The target is a DUF721 domain-containing protein from Burkholderiales.

Target sequence: MIPLEQAVRASTVLSAITQRVAQSQQLLQLTLPLLPPTLRDQVAAGPLDDGVWCVLVNNPAASSKLRQLAPTLLQALQSSGQPVASLRIKVRQHAAG

Starting minibinder sequence: SELERMLKLLEDNSPESRKEFKKMIKKMFAGDPEKQRKFMEIIEKNPGDEAWELLAFELKAIMEEEAKNAQ

Here is the predicted structure of the unmutated complex.
């Protein structure tokens, strides 16, 4: 095992993750004010890949409501200069409920 | 490798695994306190399971990309 080399490599990967995760969480923060208060507790940030931002929801009812709001959310994100072309909505399998 | 161990801790997702993951992060960034603080903010600023799930997704994605580029 090469502890120093692996530690340097690991820190480089983790630093890249920091920036990606922070951006995904910023996308969520920008959308929260546009959501009904009861929906805000049911959504979470997922990854942003190739302009597709994945939003996680706790249940199918939240998914359906978020889908109705998606065009408004996307327009707000794009107006803020975010590199998002579309939303993907997924129901969380390990969330409560 | 350390990255594989870290991913396993994130997928286990228990309170004990989260504590061990934080300890590994603090060790990895011991020479760079600003990076350590920025990383820890991800989990501290967003309490709950969401930040941990996103970390697991991102780490797994990078490790899969590295495996693909190795061959």
């Amino acid at each position: 095992m090469i502890p120093l080399e692996q530690a340097v490599r690991a820190s480089t990967v983790l630093s890249a993750i920091t920036q990606r995760v922070a951006q995904s969480q910023q996308l969520l923060q920008l959308t929260l004010p546009l959501l009904p208060p009861t929906l805000r507790d049911q959504v979470a940030a997922g990854p942003l890949d190739d302009g597709v931002w994945c939003v996680l929801v706790n249940n199918p009812a939240a998914s359906s409501k978020l889908r109705q709001l998606a065009p408004t959310l996307l327009q707000a994100l794009q107006s803020s200069g975010q590199p998002v072309a579309s939303l993907r909505i997924k129901v969380r399998q390990h969330a409560a409920g | 490798s350390e990255l594989e161990r870290m991913l396993k801790l994130l997928e286990d997702n228990s309170p004990e695994s989260r504590k061990e993951f934080k300890k590994m992060i603090k060790k990895m960034f011991a020479g760079d306190p600003e990076k350590q603080r920025k990383f820890m903010e991800i989990i501290e600023k967003n309490p709950g399971d969401e930040a941990w799930e996103l970390l697991a997704f991102e780490l797994k994605a990078i490790m899969e990309e590295e495996a693909k580029n190795a061959q």

All structures and binding effects described here are computed, not measured.

The first mutant of the binder is Met6Gln+Phe29Tyr+Lys35Arg+Leu54Ala. Met6 and Phe29 rest against target Leu14, Lys35 grazes target Ser15, and Leu54 covers target Val21, Gly46 and Pro47. These mutations should make predicted binding much weaker, so the starting design remains the baseline. No reliable pose emerges. Added polarity beside target Leu14 and lost bulk at binder position 54 are both plausible causes.

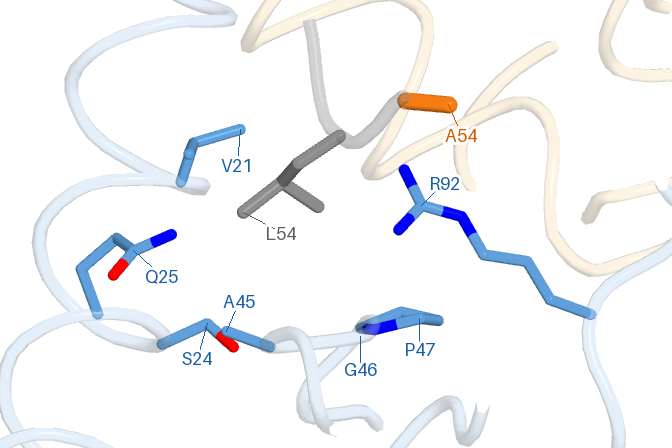
Leu54Ala near target Val21, Gly46 and Pro47, with the old side chain gray, the new one orange and target residues blue. Dashes in these pictures mark polar contacts in a single prediction; the description keeps to bonds found in a majority of the models.

In Met28Ile+Asp32Glu+Leu54Ile+Phe57Glu, Leu54 is replaced along with Met28, which contacts target Ala10, Asp32, which has no stable partner, and Phe57, which brushes target Pro47 and Leu56. The predicted outcome is a gain of affinity, and this mutant becomes the baseline. Ile28 spreads across target Ala10, Ser11 and Leu14, and Glu57 forms a salt bridge with target Lys90, while Glu32 and Ile54 make only light contact. Broader packing and the new charge pair may both contribute.

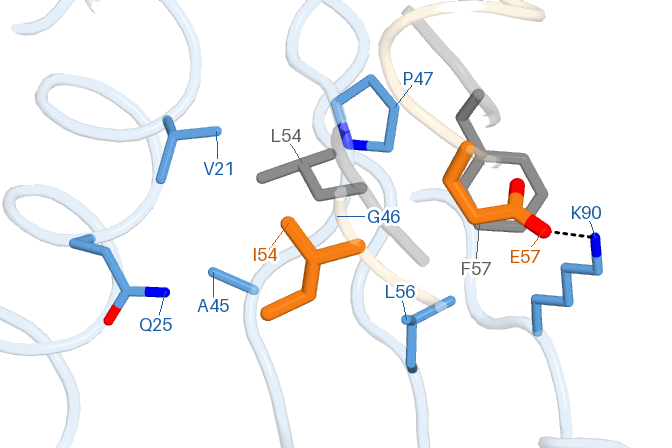
Leu54Ile and Phe57Glu near target Val21, Pro47, Leu56 and Lys90.

Glu53Asp shortens a side chain that forms a salt bridge with target Arg92. The mutant is modelled to engage the target far more strongly than the baseline and replaces it. Asp53 keeps the bridge and adds hydrogen bonds to target His94, including its backbone. Binder Glu11 and Asn13 also reach that histidine. The shorter acid probably lets this target loop settle closer to the binder.

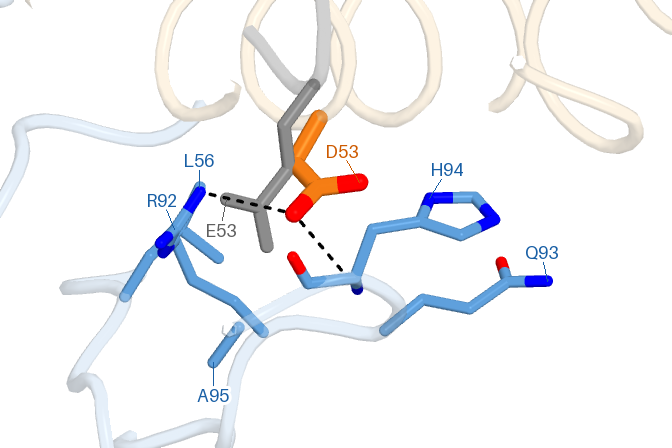
Glu53Asp beside target Arg92 and His94.

Glu2Asp+Glu57Lys alters Glu2, which lies against target Ile2, and Glu57, the partner of target Lys90. Adding the pair should weaken binding greatly, and it is set aside. The model finds no dependable pose. Repulsion between binder Lys57 and target Lys90 is a likely cause, although neither mutation is tested alone.

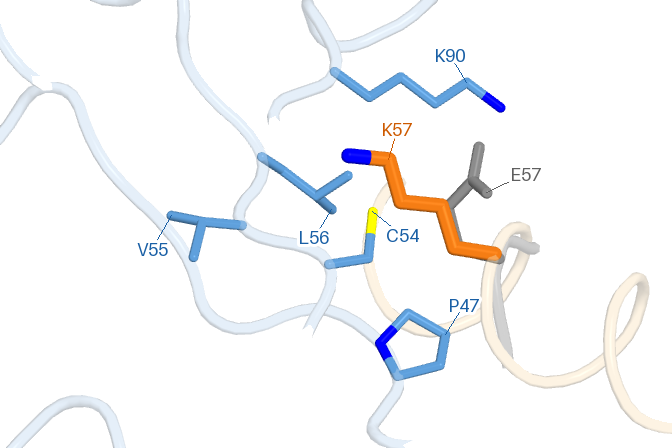
Glu57Lys laid onto the baseline's pose, near target Pro47, Leu56 and Lys90.

Next comes Glu11His+Ile42Ser+Glu58Tyr+Ala61Met. Glu11 makes a backbone hydrogen bond to target His94, Ile42 contacts target Val21, Glu58 pairs with target Arg20, and Ala61 meets target Pro47. A large loss of affinity is predicted, and the baseline stands. Tyr58 gains hydrogen bonds to target Ser24 and the backbone of Ala45 and Gly46, and Met61 reaches target Arg20 and Asp49. These additions apparently cannot offset the costs, which may include Glu58's lost salt bridge and the polar Ser42 against target Val21.

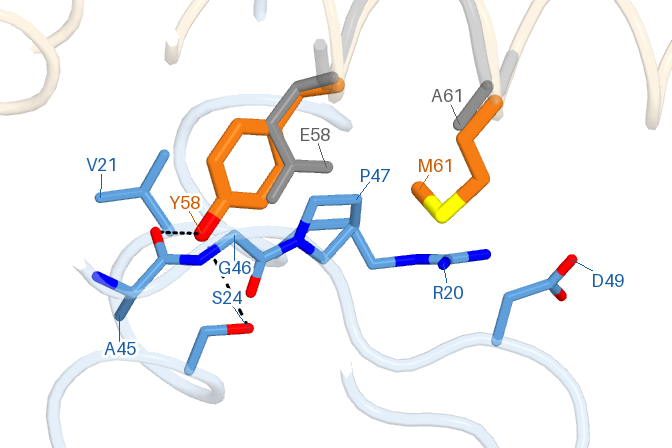
Glu58Tyr and Ala61Met among target Arg20, Ser24, Gly46, Pro47 and Asp49.

Glu50Ala+Ala51Gly trims Glu50, which rests on target Ala44, and Ala51, which has no lasting target contact. This mutant is computed to bind more strongly than the baseline and is carried forward. Ala50 lies against target Arg92, which gains a hydrogen bond to the backbone of binder Gly48, while Gly51 remains uninvolved. Smaller residues may give the arginine room to approach.

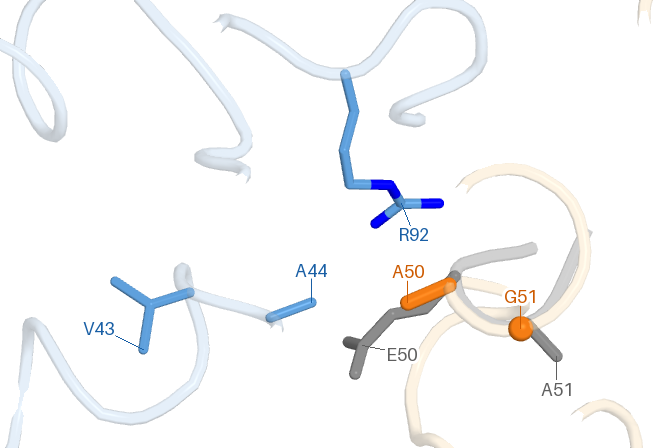
Glu50Ala and Ala51Gly near target Ala44 and Arg92.

Glu2Ala+Lys35Asp changes Glu2, on target Ile2, and Lys35, at the edge of target Ser15. Predicted binding should be essentially no different, so the baseline is kept. Ala2 makes a backbone hydrogen bond to target Gln6, and Asp35 has no stable partner. Both positions appear peripheral.

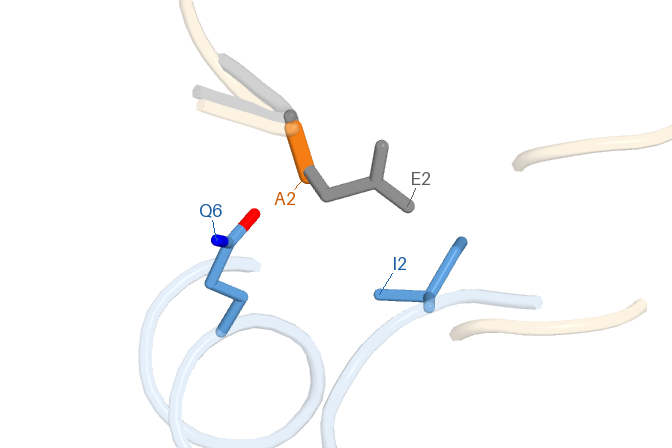
Glu2Ala near target Ile2 and Gln6.

In Leu10Glu+Ile28Thr+Gly48Glu+Leu59Gln, Leu10 only skims target His94, Ile28 covers target Ala10, Ser11 and Leu14, Gly48 bonds to target Arg92 through its backbone, and Leu59 meets target Ile17. The prediction is a steep loss of affinity, and the mutant is dropped. No pose is trustworthy. Making three hydrophobic residues polar could damage both interface and fold, but the individual effects are unresolved.

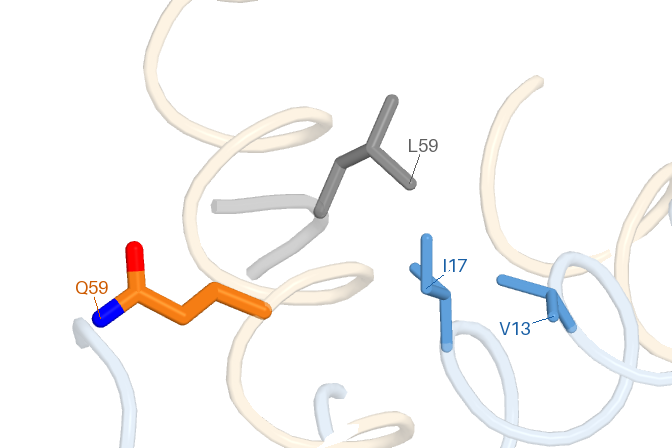
Leu59Gln laid onto the baseline's pose, near target Val13 and Ile17.

Lys27Met+Asp49Glu+Ile62Val+Glu66Gln replaces the uninvolved Lys27, Asp49 at the fringe of target Arg92, Ile62 on target Val13, Ile17 and Arg20, and Glu66, which pairs with target Arg9. The mutant is expected to bind about as strongly as the baseline and is not adopted. Met27 picks up target Ile2 and Glu49 stays marginal, while Val62 loses target Ile17 and Gln66 loses the salt bridge. These changes either matter little or cancel.

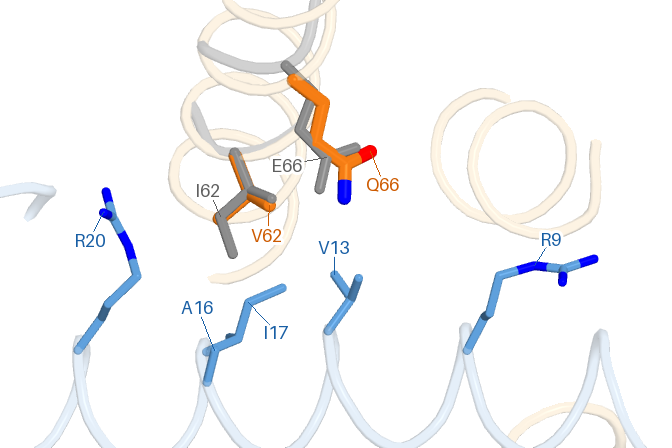
Ile62Val and Glu66Gln near target Arg9, Val13, Ile17 and Arg20.

Lys38Ser shortens a residue in glancing contact with target Thr18. It should leave modelled binding much the same, and Lys38 stays. Serine makes the same faint contact, suggesting that neither length nor charge matters much here.

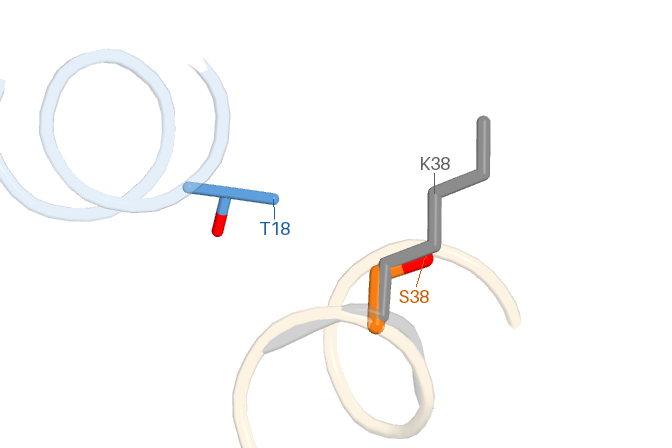
Lys38Ser beside target Thr18.

Ala50His enlarges the residue lying against target Arg92. The predicted outcome is a loss of affinity, so alanine is retained. His50 contacts target Ala44 and forms hydrogen bonds with target Asn58 and Arg92. These contacts do not explain the loss, but both designs with a larger residue here, glutamate or histidine, fare worse, hinting at limited room.

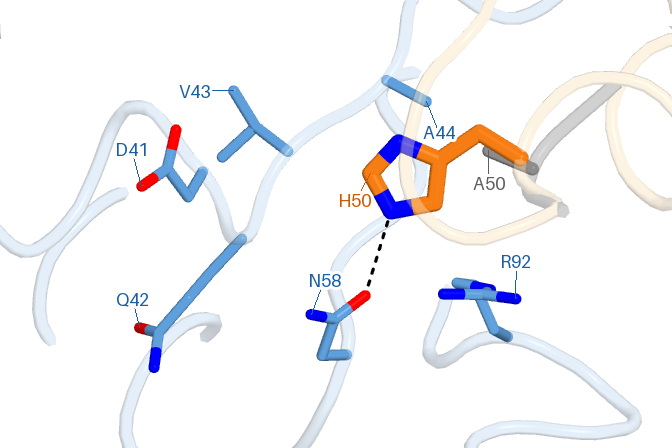
Ala50His among target Ala44, Asn58 and Arg92.

Glu11His now appears alone, replacing the residue with a backbone hydrogen bond to target His94. The mutant is computed to bind about as well as the baseline, which is retained. The bond survives, as suits an interaction made through backbone. The earlier loss with Glu11His therefore probably involves its accompanying mutations.

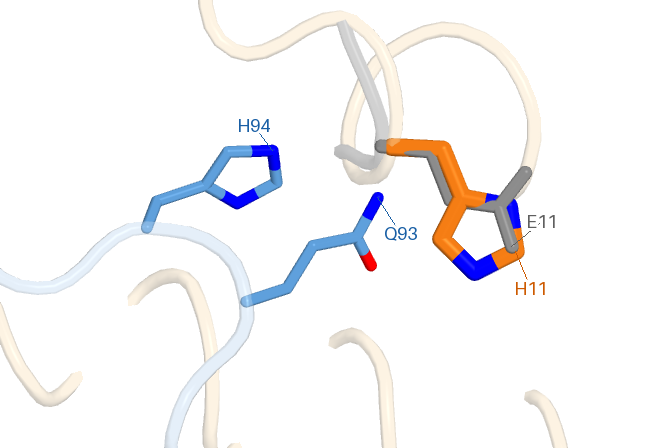
Glu11His near target Gln93 and His94.

Lys27Pro+Phe39Ala changes Lys27, which has no stable target partner, and Phe39, which covers target Leu14 and Ile17. Together they should make predicted binding far weaker, and both are discarded. No credible pose is obtained. Proline may disrupt the binder's second helix, and alanine may leave a hydrophobic cavity; either could suffice.

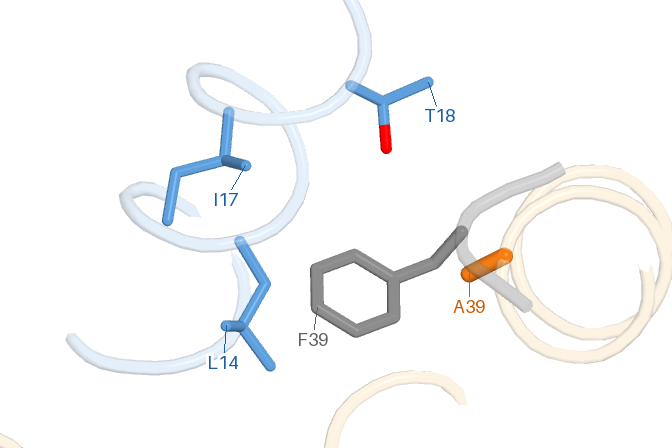
Phe39Ala laid onto the baseline's pose, near target Leu14, Ile17 and Thr18.

Leu10Asn replaces a leucine that scarcely reaches target His94. A large loss of affinity is predicted, and leucine stays. Asn10 has no lasting target contact, and binder Leu3, Glu11 and Ile25 lose contacts with target Arg9, His94 and Leu14, respectively. Such scattered effects suggest that Leu10 supports the binder's own fold, which would also fit the result of the mutant containing Leu10Glu.

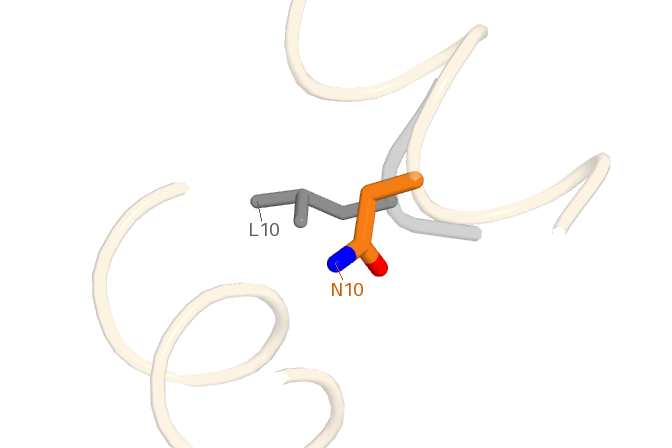
Leu10Asn, with no target residue close enough to be drawn.

Glu2Asn+Phe29Leu+Glu58Asp+Glu66Asp alters Glu2 on target Ile2, Phe29 on target Ser11 and Leu14, and the acids paired with target Arg20 and Arg9. The mutant is modelled to bind far less strongly than the baseline and goes no further. Both salt bridges persist and Leu29 keeps the same partners, but Asp58 no longer reaches target Val21 or Pro47. Backbone bonds to target Arg92 and His94 also disappear. Shorter side chains may seat the binder differently, though no single mutation can be blamed.

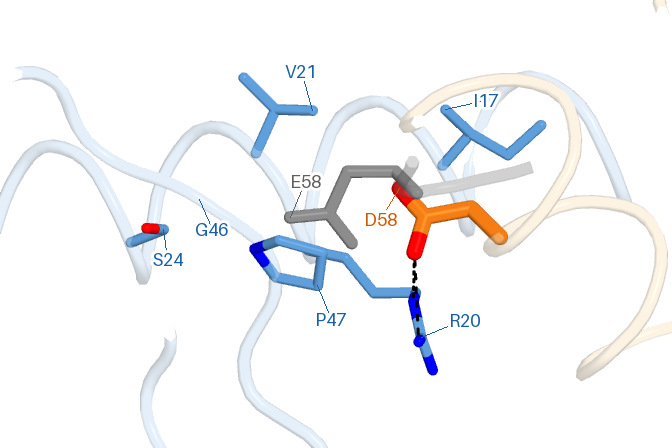
Glu58Asp near target Ile17, Arg20, Val21 and Pro47.

Glu66Met replaces the acid paired with target Arg9. Predicted binding should be little changed, and the baseline holds. Met66 only brushes target Arg9 and Val13. As the mutant containing Glu66Gln also suggests, this bridge seems dispensable, perhaps because it is exposed to water.

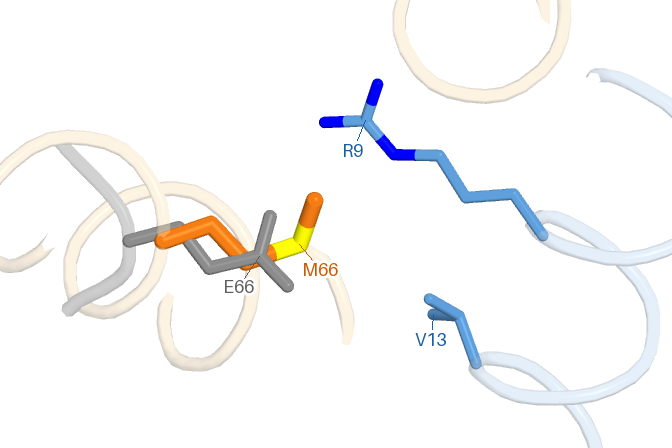
Glu66Met near target Arg9 and Val13.

Asp53Tyr replaces the residue linking target Arg92 and His94. The predicted outcome is a loss of affinity, so aspartate is kept. Tyr53 merely rests against the arginine, and binder Glu11, Asn13 and Gly48 lose their contacts with this loop. A bulky, neutral ring apparently cannot organize it as a short acid does.

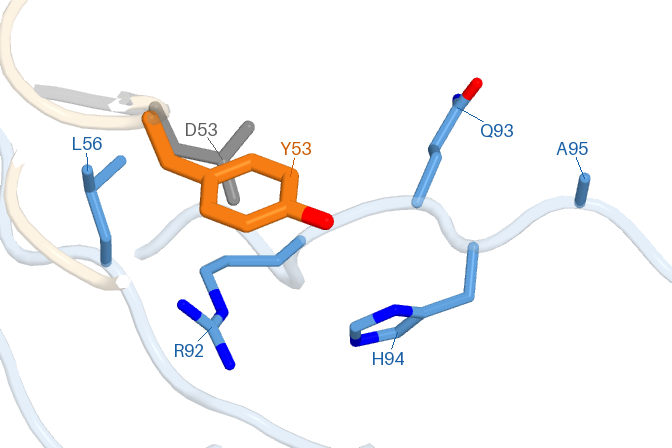
Asp53Tyr beside target Arg92 and His94.

Glu57Tyr changes the residue that lies across target Pro47 and Leu56 and pairs with target Lys90. The mutant is expected to bind less strongly than the baseline and is not retained. Tyr57 touches the same residues without the salt bridge. Negative charge therefore seems valuable here, consistent with the mutants containing Phe57Glu and Glu57Lys.

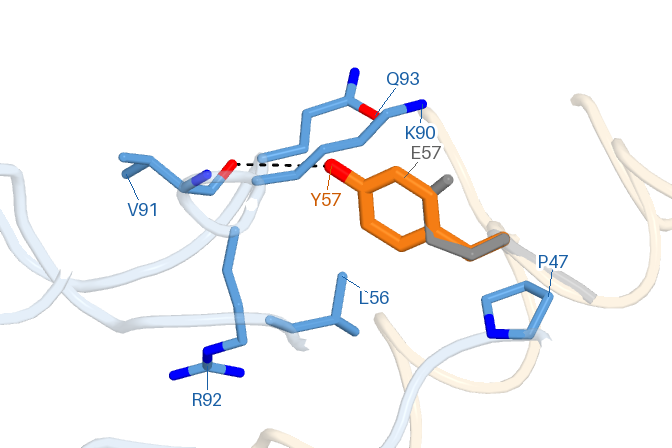
Glu57Tyr near target Pro47, Leu56 and Lys90.

The best design overall is Met28Ile+Asp32Glu+Glu50Ala+Ala51Gly+Glu53Asp+Leu54Ile+Phe57Glu, which has a confidently modelled interface and is predicted to bind far better than the starting design.

Final sequence: SELERMLKLLEDNSPESRKEFKKMIKKIFAGEPEKQRKFMEIIEKNPGDAGWDILAEELKAIMEEEAKNAQ

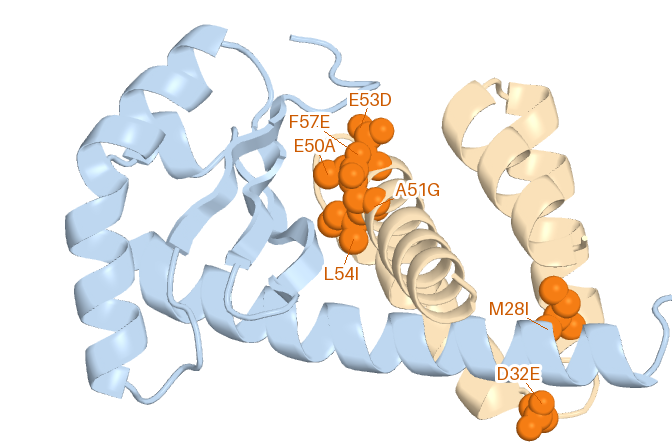
The final complex, with the target pale blue, the binder pale orange and side chains that differ from the start as orange spheres.

The predictions favor a binder that covers the target's helical face at Ala10, Val13, Leu14, Ile17 and Val21 with hydrophobic side chains. Binder Leu3, Met6, Ile25, Ile28, Phe29, Phe39, Ile42, Leu59 and Ile62 provide this cover, although the evidence for them comes from contacts and combined mutations. Binder Glu58, which packs there while pairing with target Arg20, is likewise supported only by grouped changes.

The clearest preferences lie beside that face: aspartate at binder position 53 for target Arg92 and His94, glutamate at 57 for target Lys90, and a small residue at 50. Binder Leu10 is best kept hydrophobic despite its minimal target contact, whereas positions 11, 38 and 66 tolerate the single substitutions tried. The predictions argue against replacing the acids at 53 and 57 with tyrosine and, less directly, against a positive charge facing target Lys90, proline within a helix, or smaller or more polar residues in the hydrophobic cover, where only the mutant containing Ile62Val holds level.